How does a binder hold a site that mixes hydrophobic side chains, exposed backbone and acidic groups? The first need covering, the second needs hydrogen-bond partners, and the third are costly to bury without a polar or charged neighbour. That is the problem that a nitrogen fixation protein from Candidatus Thiodictyon syntrophicum poses for a 113-residue nanobody. None of these binders has been made or tested, and all structures and outcomes are computed.

Target sequence: MKIAIATKDYTRVAGHAGQARHWLLYDSEAQGPQPVRVELPKAQVFHHWEGEGPHPLDGICAIVAGSAGEGFRRRMAKQGVELLLTGEPDADRALRSVLSGEVLPDPGFDPGMLLCRLRDLFSKH

Starting nanobody: QVQLQESGGGLVQPGGSLRLSCAASGTNFSRSLMGWYRQAPGKERELVASILSNGRTNYAESVEGRFTISRDNVKNTLYLQMNSLKPEDTAMYYCRDVIRNSWGQGTQVTVSS

Predicted starting complex, target first:
Amino acid sequence: MKIAIATKDYTRVAGHAGQARHWLLYDSEAQGPQPVRVELPKAQVFHHWEGEGPHPLDGICAIVAGSAGEGFRRRMAKQGVELLLTGEPDADRALRSVLSGEVLPDPGFDPGMLLCRLRDLFSKH
Amino acid sequence: QVQLQESGGGLVQPGGSLRLSCAASGTNFSRSLMGWYRQAPGKERELVASILSNGRTNYAESVEGRFTISRDNVKNTLYLQMNSLKPEDTAMYYCRDVIRNSWGQGTQVTVSS
């Protein structure tokens, strides 16, 4: 099975999965050290990805992230990819928790997302 | 729509053995990460053991060497073999699909003389 962690810099869990460029990829069937670091080309960041051809994260069953938009969540659900949202800030700990079966912490408050939502509300009115 | 049904709990004397089963449906069991958890009265639910799709296992220290988690991907069934049972193993035991965060209803294990 393959599990991907959305990260800011391979060490911290990213707060927005659809925009993440740096990922940790765990593959239970792979030989060698796990996880591996994956940097997505800009066109293959999920926000920009149109879904044609091979993708570096093909075959994942789950994504771990701090947050994700509803559009991204629906897209992952359609592809059979589980989206695990967590407040755990350390990417290696998040992966270890999933693999051991420990319950991940709930998503934390993100002031940047709150401010972005308020800005959107004012912009549209 | 994952459904998990535990069975095999019961009353057993110290030093005895039980085998728990968890029948799974509504999931791709062969690709699932599965776990057994337990909750004793007045305590928080704790991980007992987990098993990856490739068969790699993890155990709580309190049960290592006494309990064995296993899976049957043909029958879509998770197992927990519990040997050398102690009174402190008394709890409600739960099956979980870790990735989908889905829980069974639980089966009671009571270890008492």

Numbering is sequential along each chain and follows no antibody scheme. At the start, the binder's Leu33 (CDR1) and Leu52 (CDR2) rest on target Met1 and Leu99. Binder Tyr37, Ser50 and Arg96 hydrogen-bond to the target backbone at Ser100 and Gly101. In CDR3, Ile99 lies against target Ala62 and Glu82, and Arg100 forms a salt bridge with that glutamate. Each round edits the working design, the best one so far.

Round 1. Does Ser30→Ala/Leu33→Ile do anything to binding at all?

Result: Yes, it is predicted to strengthen it, and both edits enter the working design. In CDR1, Ile33 keeps leucine's contacts with target Met1 and Leu99 and adds target Val98. The binder's own Val98 also gains contact with that valine, while binder Asn58 eases off target Ser100. Position 30 has no lasting contact before or after, so the likelier explanation is that isoleucine, branched closer to the backbone, fits this hydrophobic patch better.

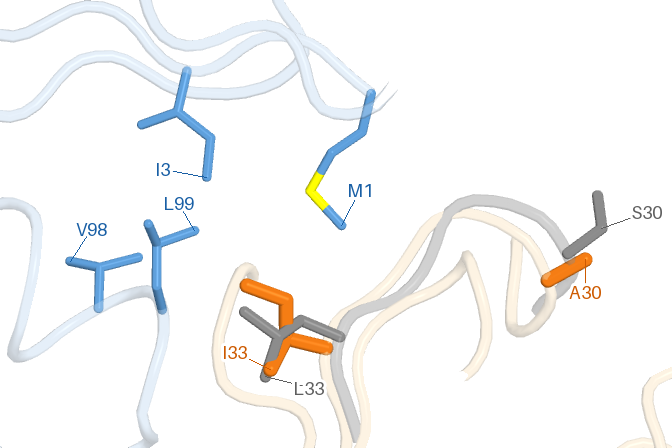
Leu33→Ile and Ser30→Ala, with old side chains in gray, new ones in orange, and target Met1, Ile3, Val98 and Leu99 in blue. Each close-up shows one of several predicted models, with close polar atoms joined by dashes; the text goes by what most predictions agree on, which may be fewer bonds.

Round 2. How does Ile33→Lys/Asn58→Asp alter the way the binder recognises the target?

Result: Predicted recognition worsens, so the edits are dropped. The binder sits differently, with Lys33 leaving the hydrophobic patch and hydrogen-bonding to the backbone of target Gly80. In CDR2, Asp58 loses asparagine's faint contact with target Ser100. A charge probably suits the patch poorly, though either edit could contribute.

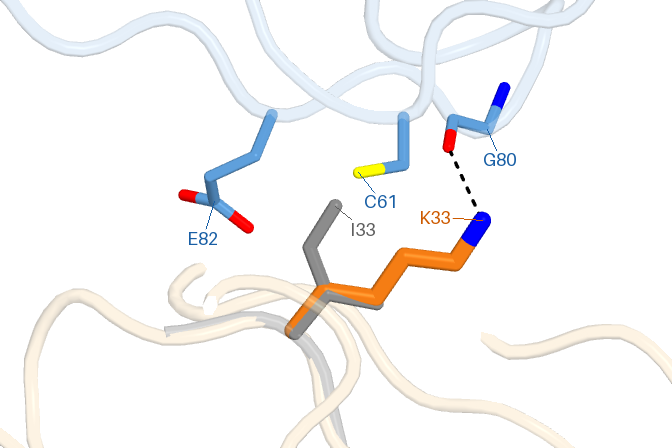
Ile33→Lys near target Cys61, Gly80 and Glu82, with the old binder overlaid on the new pose.

Round 3. What's the effect of Ser53→Pro on binding?

Result: Positive, by prediction, and Pro53 joins the working design. Serine at this CDR2 position only grazes target Met1 and Ser28, whereas proline settles against Met1. Binder Asn58 also gains a hydrogen bond to the backbone of target Ser100. The ring offers methionine a nonpolar surface and may hold the loop in a useful shape.

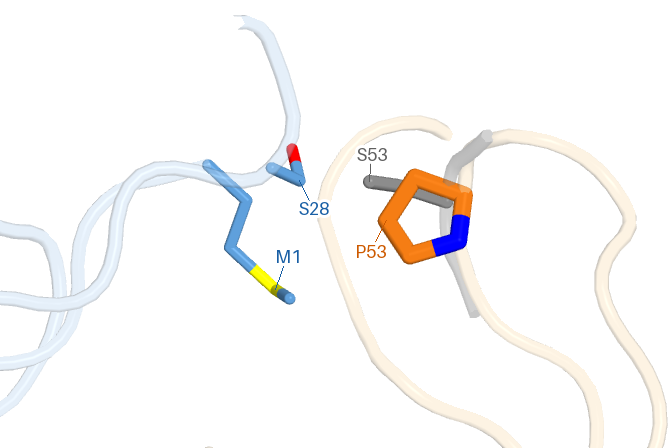
Ser53→Pro beside target Met1 and Ser28.

Round 4. What's the call on Ile33→Leu/Arg100→Glu: keep, cut, or indifferent?

Result: Cut; predicted binding is far worse. The variant cannot be placed reliably, so its contacts are unknown. The edits replace the isoleucine on the hydrophobic patch and the arginine paired with target Glu82. Since the starting design accommodates Leu33, suspicion falls mainly on Glu100, which would set one negative charge against another.

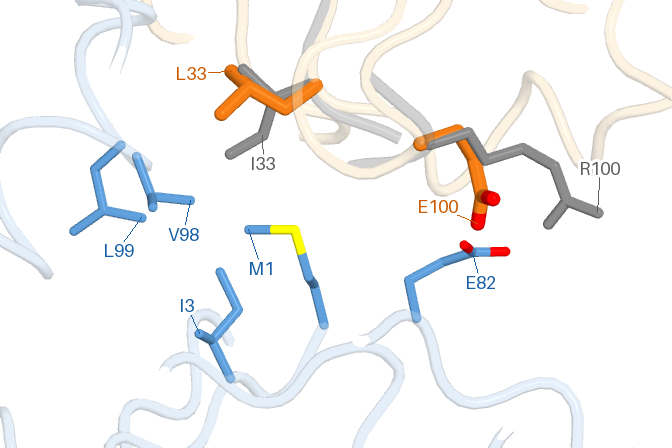
Ile33→Leu/Arg100→Glu overlaid on the earlier pose, with target Met1, Ile3, Glu82, Val98 and Leu99.

Round 5. What's the verdict on Val98→Ile/Arg100→Glu?

Result: Unfavourable, with much weaker binding expected, and neither edit stays. In the working design, binder Val98 in CDR3 touches target Val98 and Gly101, but this variant yields no trustworthy pose to compare. A second large loss with Glu100 supports the idea of repulsion from target Glu82. The effect of the larger isoleucine cannot be separated out.

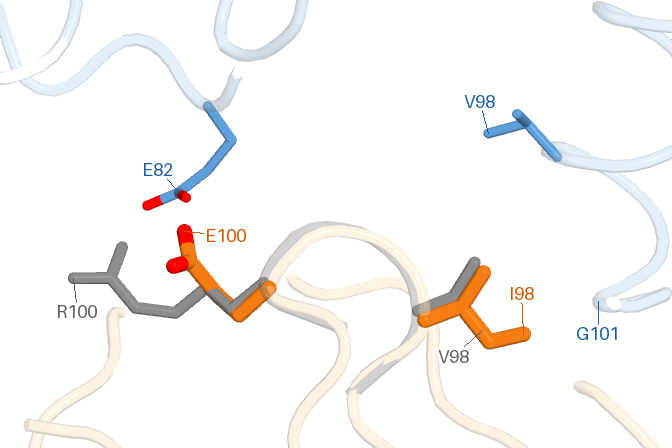
Val98→Ile/Arg100→Glu overlaid on the earlier pose, with target Glu82, Val98 and Gly101.

Round 6. Does Ile33→Trp/Pro53→Trp make any difference to binding?

Result: Yes, it greatly weakens predicted binding and is discarded. Binder Ile33 and Pro53 both lean on target Met1, so two bulky indole rings may crowd a spot that compact side chains already fill. With no dependable model of the complex, that remains a guess.

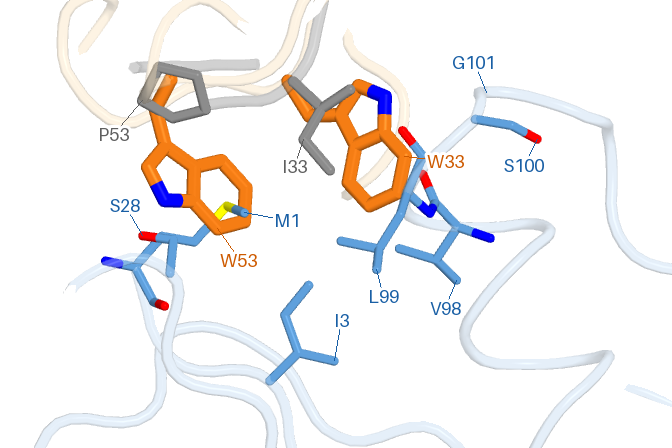
Ile33→Trp/Pro53→Trp overlaid on the earlier pose, with target residues including Met1, Ser28, Val98 and Leu99.

Round 7. How does Ile99→Asn change recognition of the target?

Result: Modelled recognition worsens sharply, so Ile99 stays. Asparagine at this CDR3 position still meets target Glu82 but loses Ala62, and the binder shifts. Both target residues lie in strands, and a polar amide appears a poor substitute for the hydrocarbon that reaches alanine's methyl group.

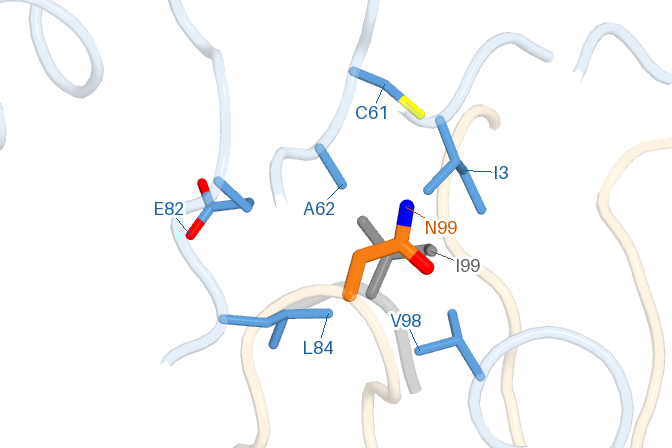
Ile99→Asn among target Ile3, Cys61, Ala62, Glu82, Leu84 and Val98.

Round 8. What does Arg100→Phe do for binding?

Result: Negative, as computed, and Arg100 is retained. Phenylalanine still lies against target Glu82 but cannot form the salt bridge. This single edit suggests that arginine's charge and hydrogen bonding supply something that bulk alone does not.

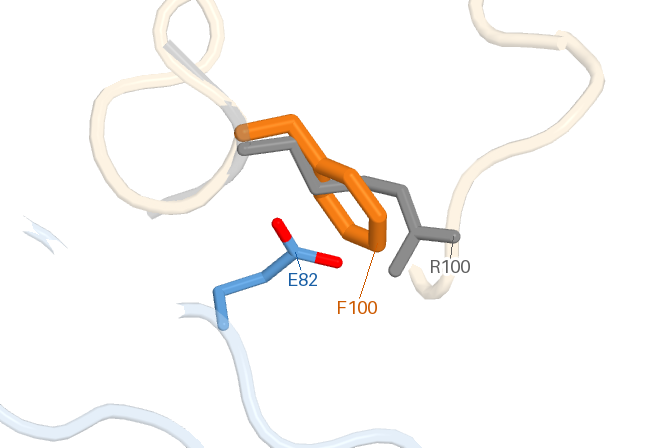
Arg100→Phe beside target Glu82.

Round 9. Keep, cut, or indifferent on Leu52→Arg/Asn101→Thr?

Result: Cut; binding is predicted to fall steeply. Binder Leu52 by now only brushes target Tyr26 and Leu99, and arginine does the same. In CDR3, Thr101 trades a marginal contact with target Leu84 for hydrogen bonds to Glu82, including one from its backbone. However, the pose shifts: binder Ile33 loses target Val98, Pro53 loses target Met1, and Asn58 loses its bond to target Ser100. The new bonds seem not to repay those losses, and either edit could cause the shift.

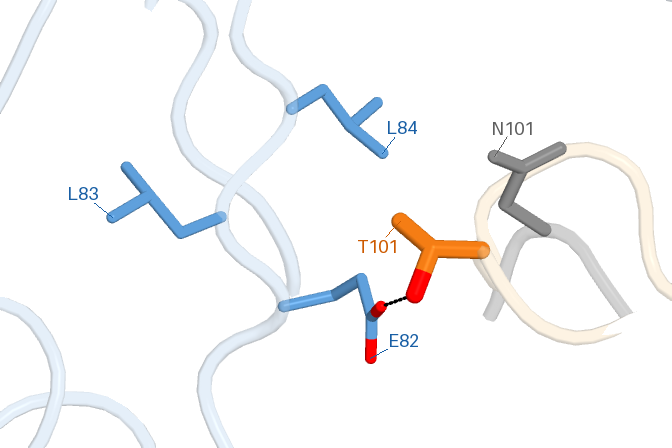
Asn101→Thr beside target Glu82, Leu83 and Leu84.

Round 10. What's the verdict on Arg31→Asp/Arg96→Lys?

Result: Unfavourable, with weaker predicted binding, so the working design stands. Position 31 in CDR1 skims target Met1 with either side chain. In CDR3, Arg96 hydrogen-bonds to the backbone of target Gly101, while lysine only grazes target Val103. Lysine keeps the charge, so the reach and shape of arginine's guanidinium group may be what is missed.

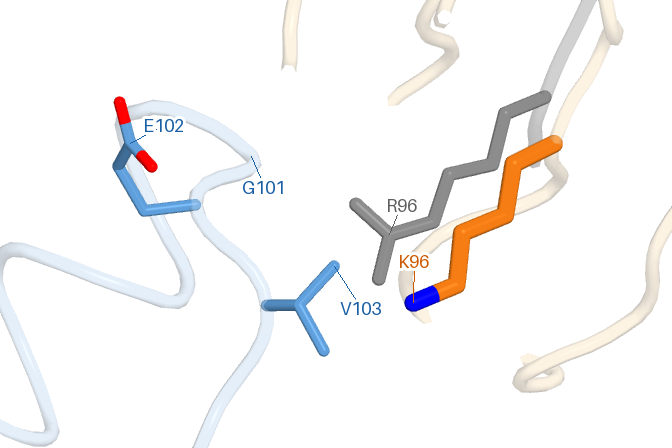
Arg96→Lys near target Gly101, Glu102 and Val103.

Round 11. Does Ala30→Ser do anything to binding at all?

Result: Not really, it's predicted to be neutral, and Ala30 stays. Neither residue holds a contact with the target. Because this undoes half of round 1 at no clear cost, it points to Ile33 as the source of that gain.

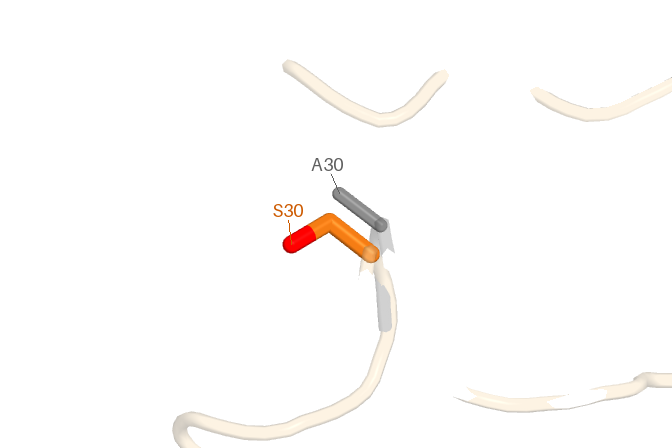
Ala30→Ser, with no target residue close enough to draw.

Round 12. How does Asn101→Phe alter the way the binder recognises the target?

Result: Computed recognition becomes far worse, and the edit is dropped. The ring rests on target Leu84, which asparagine hardly reaches, but binder Arg96 loses its hydrogen bond to target Gly101. As in round 9, a local gain comes with a loss elsewhere, perhaps because accommodating the ring disturbs CDR3.

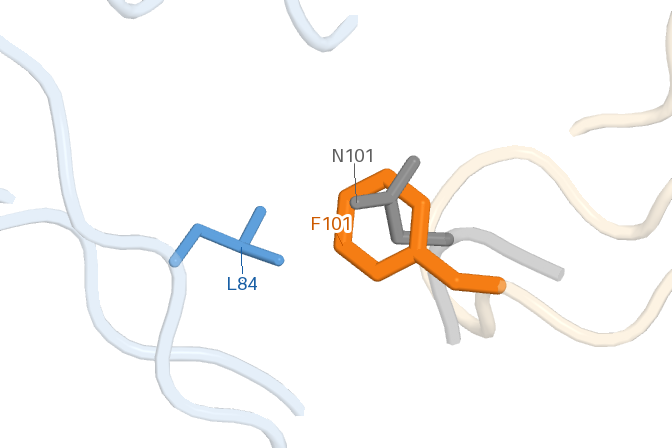
Asn101→Phe beside target Leu84.

Round 13. What's the effect of Arg31→Trp/Arg100→His on binding?

Result: Negative in the prediction, so neither edit is kept. Binder Trp31 stays at the fringe of target Met1, as arginine does. His100 touches target Glu82 without a salt bridge. Histidine is shorter than arginine and mostly uncharged at neutral pH, so the likely cause echoes round 8.

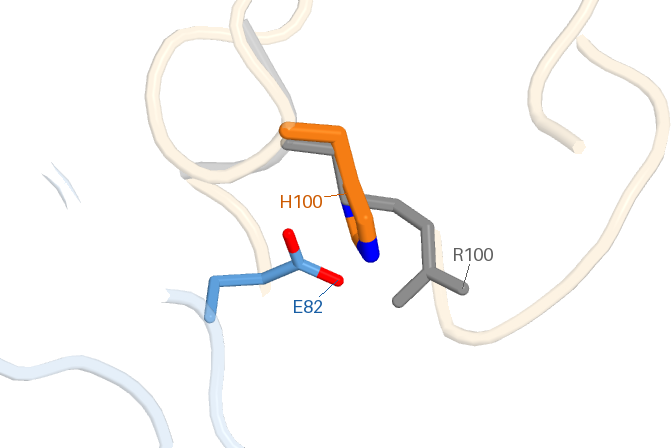
Arg100→His beside target Glu82.

Round 14. What's the call on Arg96→Tyr/Arg100→Gln: keep, cut, or indifferent?

Result: Cut; expected binding is much worse. No reliable pose emerges to show the new contacts. The pair removes both the arginine that bonds to target Gly101 and the one that pairs with target Glu82. Losing both polar anchors plausibly explains the size of the drop, though their shares are unknown.

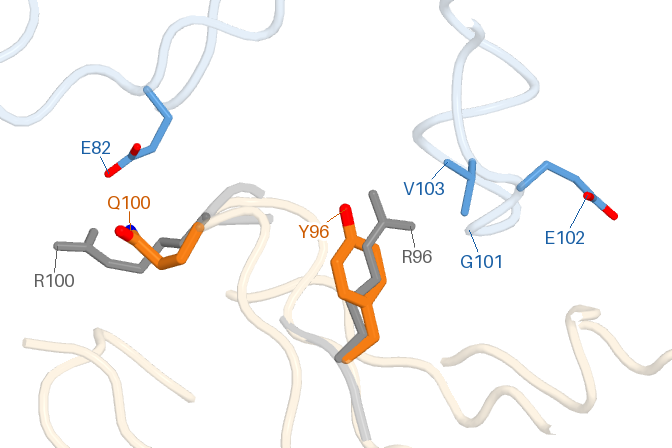
Arg96→Tyr/Arg100→Gln overlaid on the earlier pose, with target Glu82, Gly101, Glu102 and Val103.

Round 15. What's the verdict on Ile99→Val?

Result: Strongly unfavourable, with far weaker modelled binding, so Ile99 remains. Valine is hydrophobic and just one carbon smaller, yet like asparagine it keeps target Glu82 and loses Ala62. Together, the two variants suggest that this position needs isoleucine's reach, and that being nonpolar is not enough.

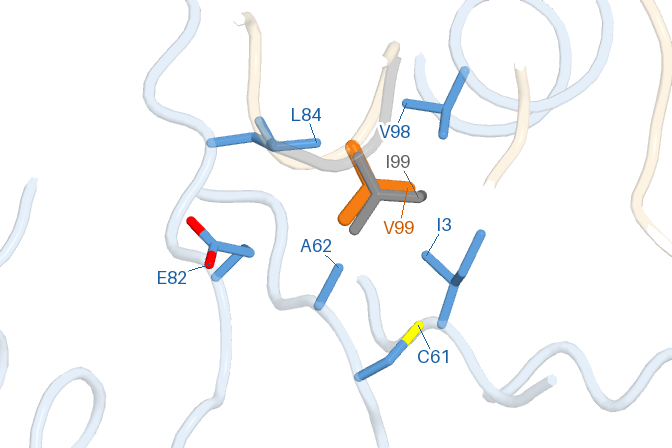
Ile99→Val among target Ile3, Cys61, Ala62, Glu82, Leu84 and Val98.

Round 16. Does Arg31→Asp on its own do anything to binding?

Result: Not really; predicted binding is about level, and Arg31 stays. Either residue makes only glancing contact with target Met1, which probably explains why reversing the charge matters so little. By inference, the loss in round 10 belongs to Arg96→Lys.

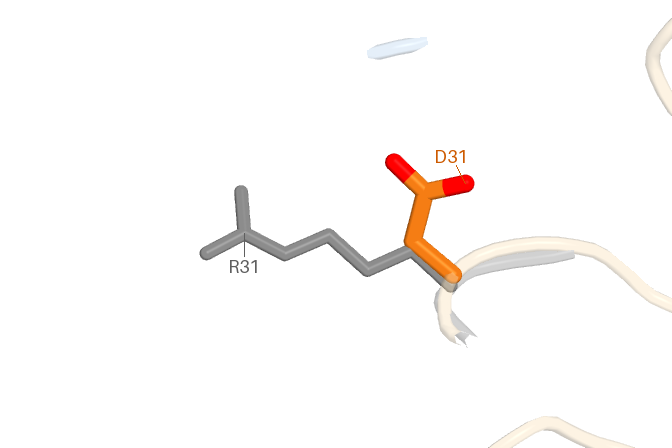
Arg31→Asp, with no target residue near enough to show.

Round 17. How does Ile33→Met/Arg96→Tyr change recognition of the target?

Result: Predicted recognition worsens greatly, and both edits are rejected. The pose is too uncertain to read contacts from. Tyrosine may fail to replace arginine's bond to target Gly101, and flexible methionine may fit the hydrophobic patch less snugly than isoleucine. Tyr96 also appears in round 14, but neither round isolates it.

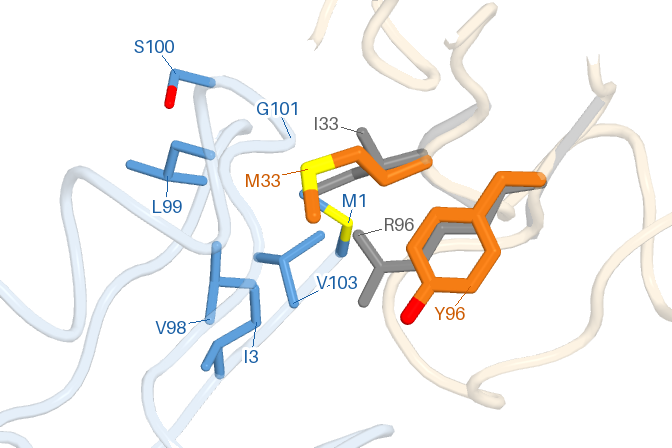
Ile33→Met/Arg96→Tyr overlaid on the earlier pose, with target residues including Met1, Val98, Leu99, Gly101 and Val103.

Which design comes out best overall? It is the working design from round 3, carrying Ser30→Ala/Leu33→Ile/Ser53→Pro. It is predicted to bind far better than the start, with a confidently modelled interface.

Final nanobody: QVQLQESGGGLVQPGGSLRLSCAASGTNFARSIMGWYRQAPGKERELVASILPNGRTNYAESVEGRFTISRDNVKNTLYLQMNSLKPEDTAMYYCRDVIRNSWGQGTQVTVSS

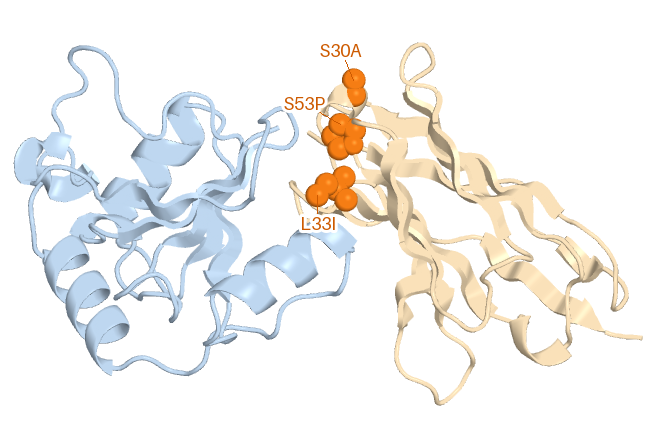
The whole final complex, with the target in pale blue, the binder in pale orange, and side chains that differ from the start as orange spheres.

What does this target want from a binder? The predictions favour compact nonpolar side chains over target Met1, Val98 and Leu99, supplied by isoleucine at binder position 33 and proline at 53, with binder Val98 alongside. At the target's strands, they favour isoleucine at binder position 99 to reach Ala62 and arginine at 100 to pair with Glu82.

The target's backbone calls for well-placed hydrogen-bond partners: binder Arg96 and Tyr37 for Gly101, and binder Ser50 and Asn58 for Ser100. Even lysine appears unable to stand in for Arg96. Framework Leu47 covers target Gly101 and Glu102, and framework Trp103 covers target Val103, though no round varies these two, Tyr37 or Ser50. Binder positions 30 and 31 look tolerant.

The predictions argue against shortening residue 99 and against removing or reversing the charge at 100. Paired edits also caution, less firmly, against a charge at 33 and large rings at 33 and 53. New contacts at position 101 are disfavoured in both variants tried, where they come at the expense of contacts the binder already has.